# Designing a minibinder for RuvB

The target is the bacterial Holliday junction ATP-dependent DNA helicase RuvB.

Target sequence: MEELSAIIKRSSNILNVKIDDLATKQIAMRSRGTPRIANRLLRRVRDFHQVNSKTNKIDSDVASKAMELEGVDQKGLDRLDRQYLLTLSKNYNGGPAGIEALAATLNEESQTLMDVVEPYLLKIGFIIRTPSGRKVTIDGLKYAGIQVRKTDENQKRMF

Starting binder sequence: NEEEEEKLDFEIDYLFEQAYKAAKEKNKEKYREIVKKLSKLIEEDDDDYAYFFEELLRNAMKELQ

Here is the predicted structure of the unmutated complex.
């Protein structure tokens, strides 16, 4: 967190942009521990600020709105990451589900899911890989339940 | 692999910092050495780092003047 915040501050100097500490932390939180993602998000926030704000300094409100438009949430998950979790949680009742089944349901290639989506979800403890396939964890269910609470209530009635 | 890419990303960030610092110190020799290293590490089609590299060059030139 502090290391990425320092990177964002230094990169803001290179871009000649003014950014407050809260906005810096908002970007760092969503950067997945990765300098490349942090710098990409900083550029997106700067571009959004230039078009949508008359202020001289990027604040946390501007940064949050820009990253919402970019489709990246406070956990650093993008739309495909969220669709993966929702699919495993709802369509497959939390798993286990095979990678080929998930790929077919998501209309994605299995290799994309294994190389781009799953490594971060495994790292933050939202899924596990078992011999029978992928399963969502309690933390992954909590995240997915927050995103689709109304659907969860309907499925509970089916039990 | 992801571990090698992460190490490269942190190395590039470190070099950006050192280049900007060298420019602020008016150390043209050190600045040019670091810029040469960055140009070898950053591919032209790398939309993320190529953009920051161009901004570094533009803004550090002001410091060296």
């Amino acid at each position: 967190m502090e290391e990425l915040s320092a990177i964002i501050k230094r990169s803001s100097n290179i871009l000649n942009v003014k950014i407050d500490d809260l906005a810096t932390k908002q970007i760092a939180m969503r950067s997945r521990g990765t300098p490349r993602i942090a710098n990409r998000l900083l550029r997106r926030v700067r571009d959004f600020h230039q078009v949508n704000s008359k202020t001289n300094k990027i604040d946390s409100d501007v940064a949050s709105k820009a990253m919402e438009l970019e489709g990246v949430d406070q956990k650093g998950l993008d739309r495909l990451d969220r669709q993966y979790l929702l699919t495993l949680s709802k369509n497959y009742n939390g798993g286990p589900a095979g990678i080929e089944a998930l790929a077919a349901t998501l209309n994605e290639e299995s290799q994309t899911l294994m190389d781009v989506v799953e490594p971060y979800l495994l790292k933050i403890g939202f899924i596990i890989r078992t011999p029978s396939g992928r399963k969502v964890t309690i933390d992954g269910l909590k995240y997915a339940g927050i995103q689709v609470r109304k659907t969860d209530e309907n499925q509970k009635r089916m039990f | 692999n992801e571990e090698e890419e992460e190490k490269l990303d942190f190395e590039i960030d470190y070099l950006f910092e050192q280049a900007y610092k060298a420019a602020k110190e008016k150390n043209k020799e050190k600045y040019r050495e670091i810029v040469k290293k960055l140009s070898k590490l950053i591919e032209e089609d790398d939309d993320d780092y190529a953009y920051f590299f161009e901004e570094l060059l533009r803004n550090a030139m002001k410091e060296l003047q």

All structures and outcomes described here are computed predictions rather than laboratory measurements.

## Variant 1

Q: The binder's loop residue Asp46 forms a salt bridge with target Arg36, while Asp48 in helix 3 pairs with Arg36 and Arg40. What do D46L and D48W do?

A: They are predicted to be harmful, so the starting binder remains the working design. No reliable binding arrangement emerges, probably because hydrophobic side chains cannot balance the arginines' charge.

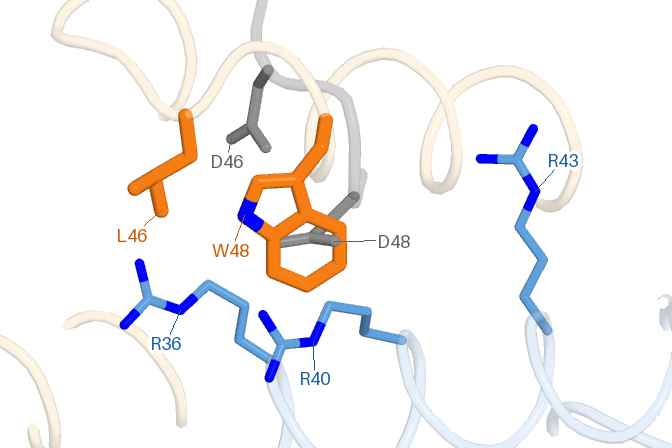
D48W and D46L with target Arg36, Arg40 and Arg43; old side chains are gray, new ones orange and target residues blue. Here and below, any dashes link polar atoms that lie close in one sampled model; the text follows the consensus of the predictions, so the two can differ.

## Variant 2

Q: Binder Phe10 in helix 1 rests against target Glu3, Ile7 and Pro35, and Phe52 in helix 3 against target Leu15 and Asn39. How do F10I and F52Y fare?

A: A weaker binder is expected, and the edits are dropped. Its placement is uncertain; isoleucine may cover too little surface, or tyrosine's hydroxyl may fit poorly.

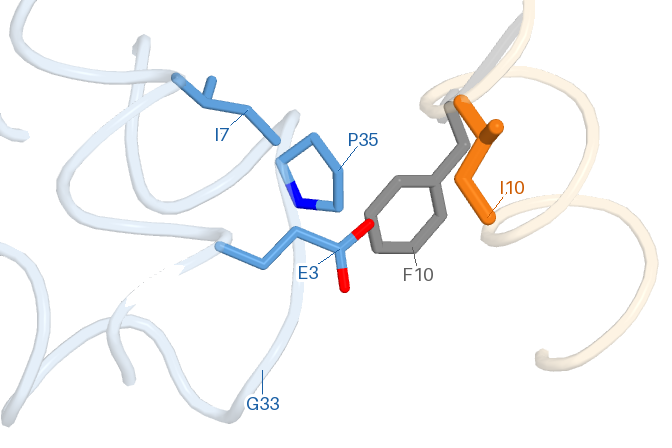
F10I overlaid on the earlier pose, with target Glu3, Ile7, Gly33 and Pro35.

## Variant 3

Q: Binder Asp9 in helix 1 touches target Pro35 and pairs with Arg36. Binder Tyr49 in helix 3 lies against that arginine and hydrogen-bonds to its backbone. What follows from D9S and Y49Q?

A: The pair is predicted to be very harmful and is discarded. The binder finds no dependable position, perhaps because Arg36 loses both a countercharge and an aromatic neighbor.

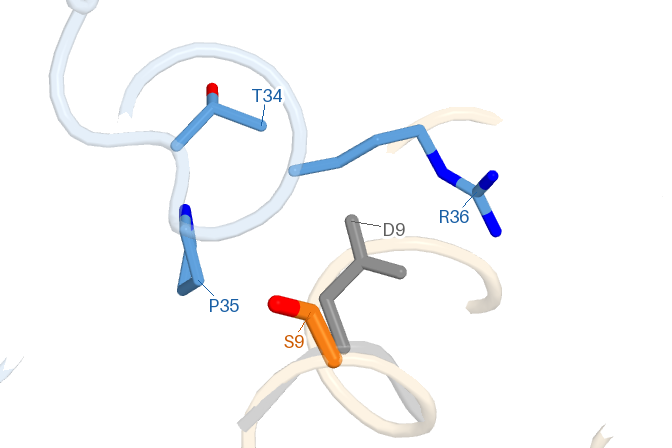
D9S overlaid on the earlier pose, with target Thr34, Pro35 and Arg36.

## Variant 4

Q: In binder helix 3, Asp48 pairs with target Arg36 and Arg40, while Leu56 grazes target Ile14. What about D48K and L56N?

A: This is expected to be a much weaker binder, so the working design stands. Its docking is unresolved, and repulsion between the lysine and the arginines is a plausible contributor.

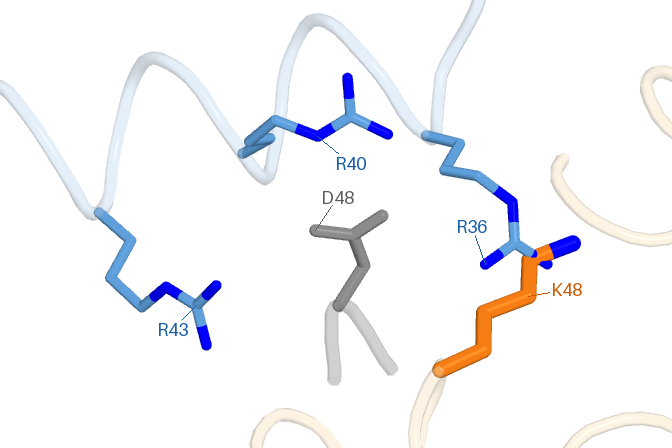
D48K overlaid on the earlier pose, with target Arg36, Arg40 and Arg43.

## Variant 5

Q: In binder helix 1, Asp9 forms a salt bridge with target Arg36, and Glu17 with target Arg10. What happens with D9N and E17K?

A: The edits are predicted to be very harmful and are not kept. No trustworthy complex results. Neutralizing one acid and reversing the other likely spoils the charge match.

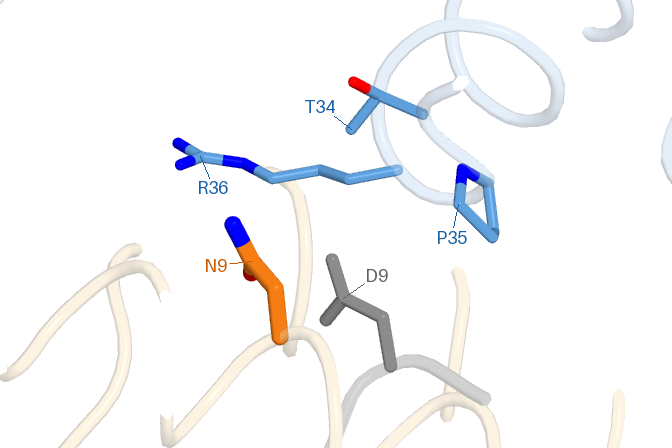
D9N with target Thr34, Pro35 and Arg36.

## Variant 6

Q: Binder Phe10 contacts target Glu3, Ile7 and Pro35. Binder Tyr51 in helix 3 lies against target Leu15, Arg43 and Arg46, hydrogen-bonding to the last. What do F10W and Y51E do?

A: They are predicted to be helpful, and this becomes the working design. Trp10 keeps the old contacts, reaches target Leu4 and hydrogen-bonds to the Gly33 backbone, while Glu51 has no consistent partner. Tryptophan's larger ring and NH donor may explain the gain, though neither edit is tested alone.

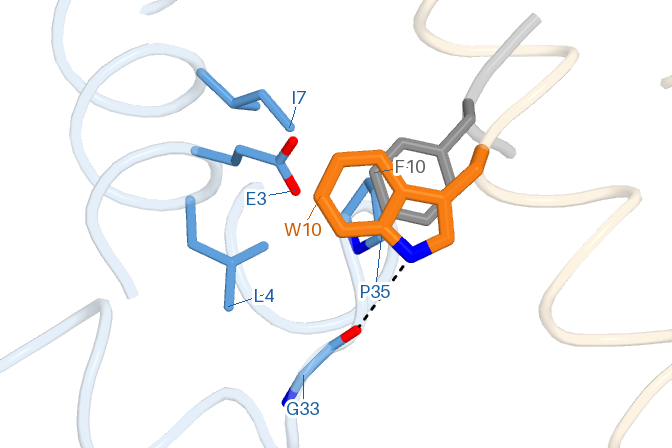
F10W with target Glu3, Leu4, Ile7, Gly33 and Pro35.

## Variant 7

Q: Binder Glu6 in helix 1 pairs with target Lys123, and binder Phe52 sits against target Leu15, Asn39 and Arg43. How do E6N and F52L fare?

A: A much stronger binder is expected, and both edits carry forward. Asn6 only brushes target Gly33 and Thr34, while Leu52 settles against Ser11, Ile14 and Leu15. The smaller leucine may seat helix 3 better, consistent with a regained hydrogen bond from binder Asp47's backbone to target Arg43, but either edit could contribute.

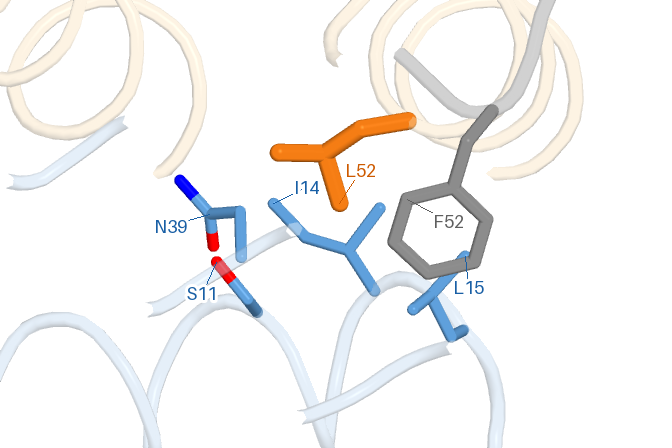
F52L with target Ser11, Ile14, Leu15 and Asn39, the old binder overlaid on the new pose.

## Variant 8

Q: Binder Phe16 in helix 1 grazes target Arg10 and Ile14. Binder Glu51 now touches target Leu15 and pairs with Arg43 and Arg46. What comes of F16M and E51R?

A: They are predicted to be very harmful and are dropped. Met16 only skims Arg10, and Arg51 hardly meets Arg43. Replacing salt bridges with a like charge is the likely cost.

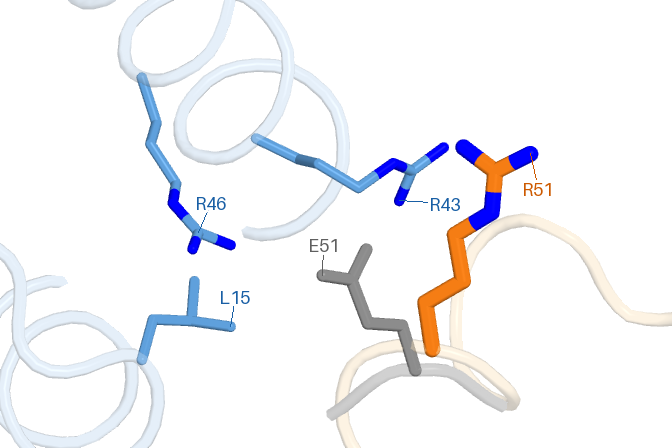
E51R with target Leu15, Arg43 and Arg46.

## Variant 9

Q: Binder Asp48 pairs with target Arg36, Arg40 and Arg43, and binder Tyr49 hydrogen-bonds to Arg36's backbone. What about D48Y and Y49E?

A: Binding is expected to be much weaker, so neither edit stays. Glu49 pairs with Arg40, but Tyr48 makes no lasting contact, and binder Asp46 loses Arg36. The acid and the ring apparently cannot trade places.

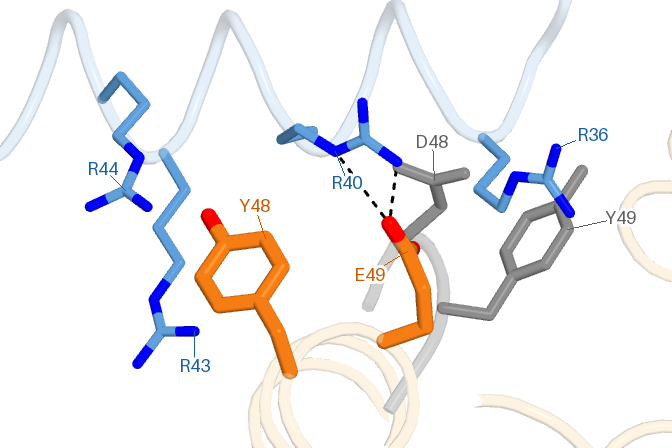
D48Y and Y49E with target Arg36, Arg40, Arg43 and Arg44, the old binder overlaid on the new pose.

## Variant 10

Q: Binder Asp9 and Asp46 both form salt bridges with target Arg36. What do D9E and D46Q do?

A: The combination is predicted to be very harmful and is set aside. Glu9 keeps its bridge and adds contacts with target Thr34 and the Arg36 backbone. However, Gln46 disengages and binder Tyr49 loses its hydrogen bond to that backbone, which may outweigh the additions.

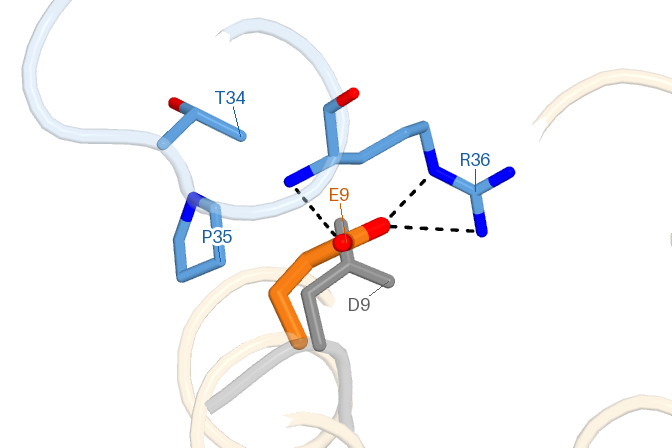
D9E with target Thr34, Pro35 and Arg36.

## Variant 11

Q: Binder Phe16 lightly touches target Arg10 and Ile14, while binder Asp46 pairs with target Arg36. How do F16W and D46N fare?

A: A much weaker binder is expected, and the working design is unchanged. The variant cannot be placed reliably, so the cause is unclear; lost loop charge and added bulk are both candidates.

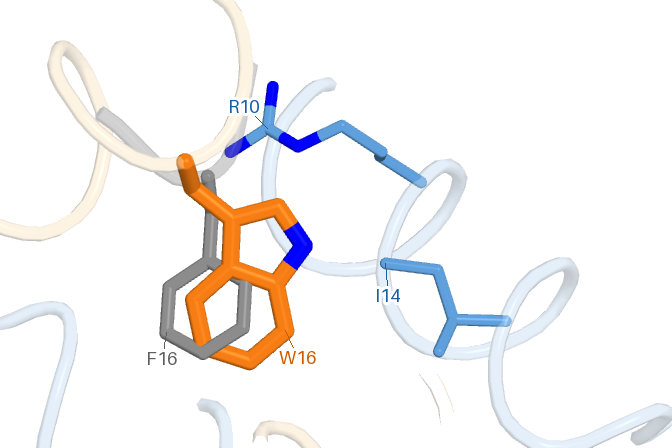
F16W with target Arg10 and Ile14.

## Variant 12

Q: Binder Asp9 pairs with target Arg36, and Asn59 in helix 3 hydrogen-bonds to the backbone of target Ile14. What follows from D9E and N59S?

A: They are predicted to be harmful and are not adopted. Glu9 preserves the salt bridge, but Ser59 has no stable contact. Serine may be too short to reach, although a cost from the longer acid remains possible.

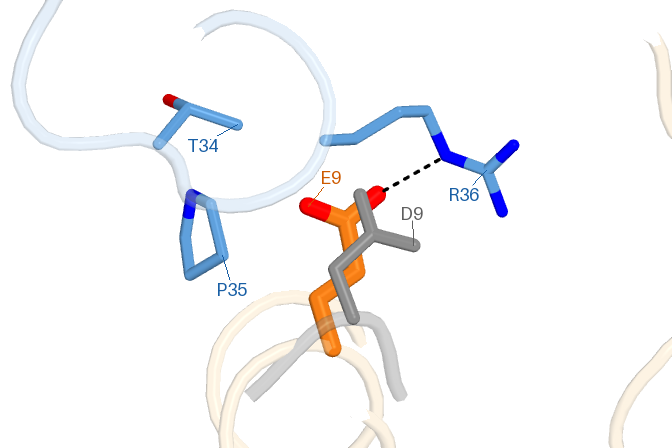
D9E beside target Thr34, Pro35 and Arg36.

## Variant 13

Q: Binder Asp13 in helix 1 touches target Ile7 and Pro35 and pairs with Arg10; binder Asp46 pairs with target Arg36. What happens with D13F and D46E?

A: This is expected to be a weaker binder and is dropped. Phe13 lies against target Ile7, Pro35 and Asn39, but neither edited position keeps its salt bridge, and binder Lys21 ends up near the like-charged Arg10. Extra packing seems not to repay the lost charge pairing.

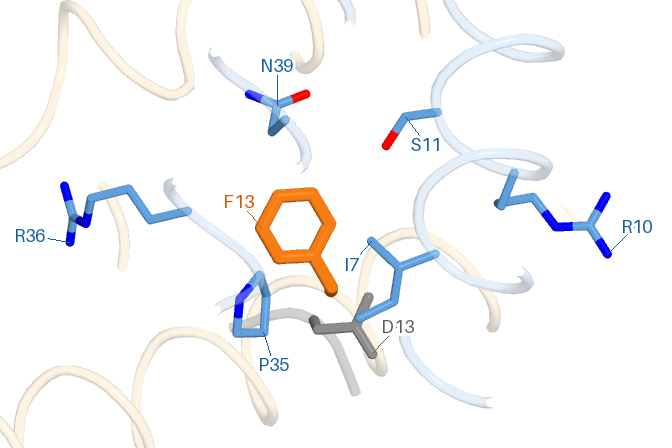
D13F with target Ile7, Arg10, Ser11, Pro35, Arg36 and Asn39.

## Variant 14

Q: Binder Asp46 pairs with target Arg36, and binder Glu51 with target Arg43 and Arg46. What do D46S and E51R do?

A: They are predicted to be very harmful, so the working design holds. Ser46 has no regular partner, Arg51 merely grazes Arg43, and binder Asp48 loses Arg36. Binder Asp45 picks up that arginine, apparently without making up for the less acidic surface.

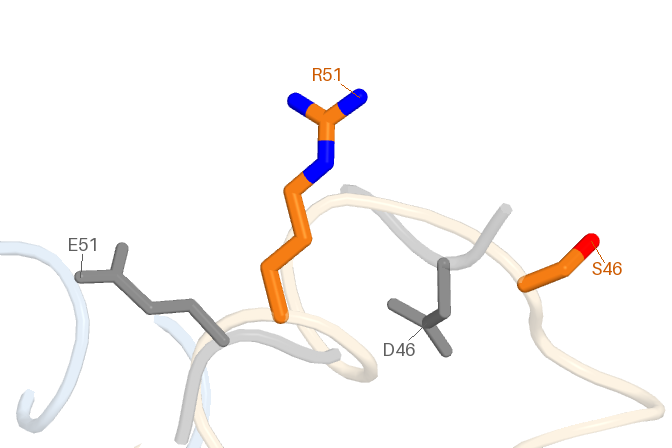
E51R and D46S, the old binder overlaid on the new pose, with no target residue near enough to draw.

## Variant 15

Q: Binder Asp48 pairs with target Arg36, Arg40 and Arg43, while binder Leu52 nestles against target Ser11, Ile14 and Leu15. What about D48I and L52K?

A: Much weaker binding is expected, and both edits are discarded. Ile48 touches Arg36, Asn39 and Arg40 without salt bridges. Lys52 hydrogen-bonds to Ser11 and Asn39 but leaves Leu15. Removing an acid and adding a base probably suits this positive surface poorly.

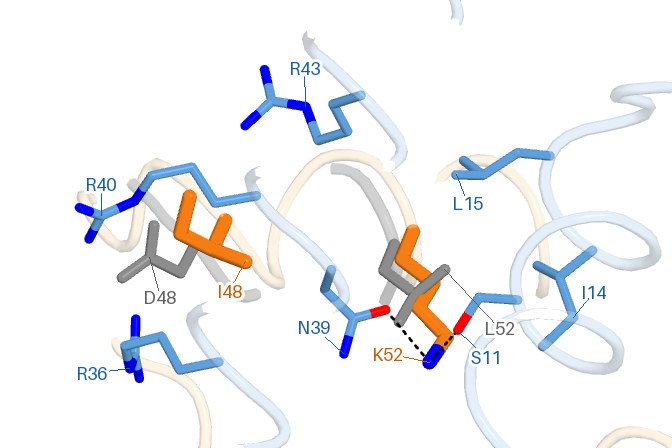
L52K and D48I with target Ser11, Ile14, Leu15, Arg36, Asn39, Arg40 and Arg43.

## Variant 16

Q: Binder Trp10 covers target Glu3, Leu4, Ile7 and Pro35, and binder Glu51 pairs with target Arg43 and Arg46. How do W10Y and E51F fare?

A: The pair is predicted to be harmful and is not kept. Tyr10 hydrogen-bonds to Glu3 but misses Leu4, while Phe51 rests on Leu15 and the arginines without balancing their charge. Either loss could matter.

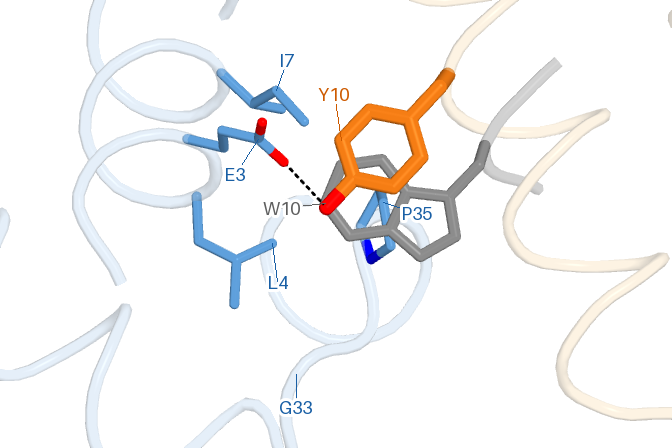
W10Y with target Glu3, Leu4, Ile7, Gly33 and Pro35.

## Variant 17

Q: In binder helix 3, Asp48 pairs with target Arg36, Arg40 and Arg43, while Ala60 has no consistent target contact. What comes of D48E and A60I?

A: They are predicted to be helpful and enter the working design. Glu48 lies along target Arg40 and pairs with Arg44, and Ile60 reaches target Ile14. Binder Asp46 loses Arg36, while binder Asp9 gains a hydrogen bond to its backbone. Added hydrophobic contact with the charge preserved may explain the gain, but the edits' shares are unknown.

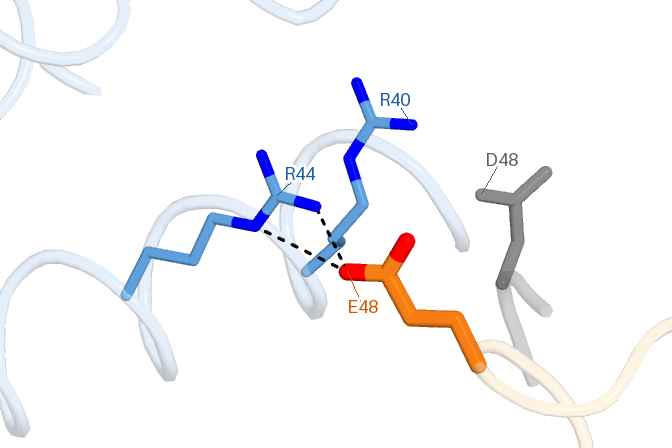
D48E with target Arg40 and Arg44, the old binder overlaid on the new pose.

## Variant 18

Q: Binder Tyr49 now rests on target Arg36 and Arg40, hydrogen-bonding to the latter, and binder Leu56 contacts target Ile14 and Leu15. What do Y49M and L56M do?

A: A much weaker binder is expected, so neither is retained. The binder docks differently, with Met49 on target Asn39 and Arg43 and Met56 on Ile7 and Pro35. This suggests that one or both original residues help set its orientation.

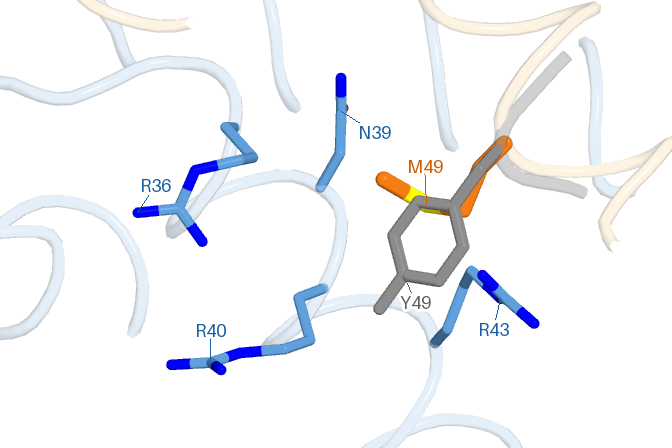
Y49M with target Arg36, Asn39, Arg40 and Arg43, the old binder overlaid on the new pose.

## Variant 19

Q: Binder Glu2 in helix 1 touches target Pro119, and binder Leu56 touches target Ile14 and Leu15. What follows from E2H and L56M?

A: They are predicted to be very harmful and are dropped. Both positions keep their partners, and Met56 adds target Ser11, so local contacts do not explain the result. Losses elsewhere, including binder Glu55's salt bridge with target Arg43, may contribute.

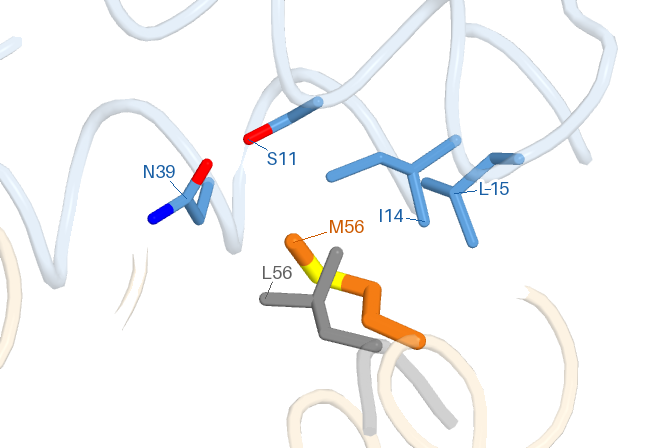
L56M with target Ser11, Ile14, Leu15 and Asn39.

## What the target wants

The best design is variant 17, which carries E6N, F10W, D48E, Y51E, F52L and A60I. It is expected to be a much stronger binder than the start, and its interface is modelled with confidence.

Final sequence: NEEEENKLDWEIDYLFEQAYKAAKEKNKEKYREIVKKLSKLIEEDDDEYAELFEELLRNIMKELQ

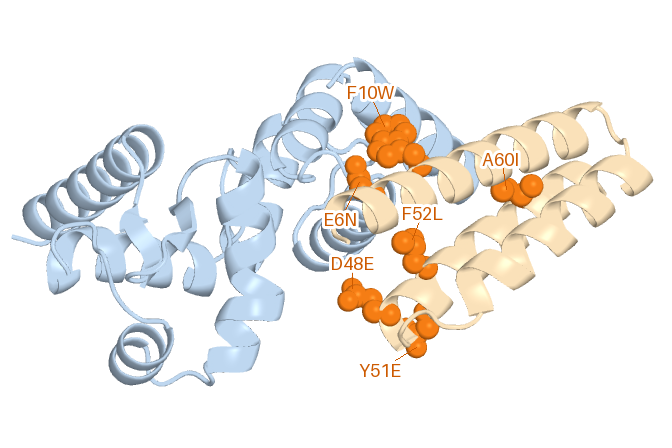
The final complex, with the target pale blue, the binder pale orange and side chains that differ from the start as orange spheres.

Because the edits come in pairs, preferences at single positions are inferences. The predictions favor acids facing the target's arginines: binder Asp9 and Asp45 at Arg36, Asp13 at Arg10, Glu48 at Arg40 and Arg44, and Glu55 at Arg43 and Arg46. They also favor keeping binder Asp46 and Glu51, although neither has a steady contact in the final complex.

For packing, they favor a large aromatic, tryptophan, at binder position 10 over target Leu4, Ile7 and Pro35, and Tyr49 against target Arg36 and Arg40. Branched hydrophobic side chains suit the rest of helix 3, with Leu52 ending up against target Asn39 and Arg43, Leu56 on Ile14 and Leu15, and Ile60 on Ile14. Binder Asn6 and Asn59 add contacts with target Thr34 and Ile14, respectively.

The predictions disfavor positive charges at binder positions 17, 48, 51 and 52, neutral replacements for the acids at 9, 13, 46 and 48, and even the conservative-looking glutamate at 9 or methionine at 56.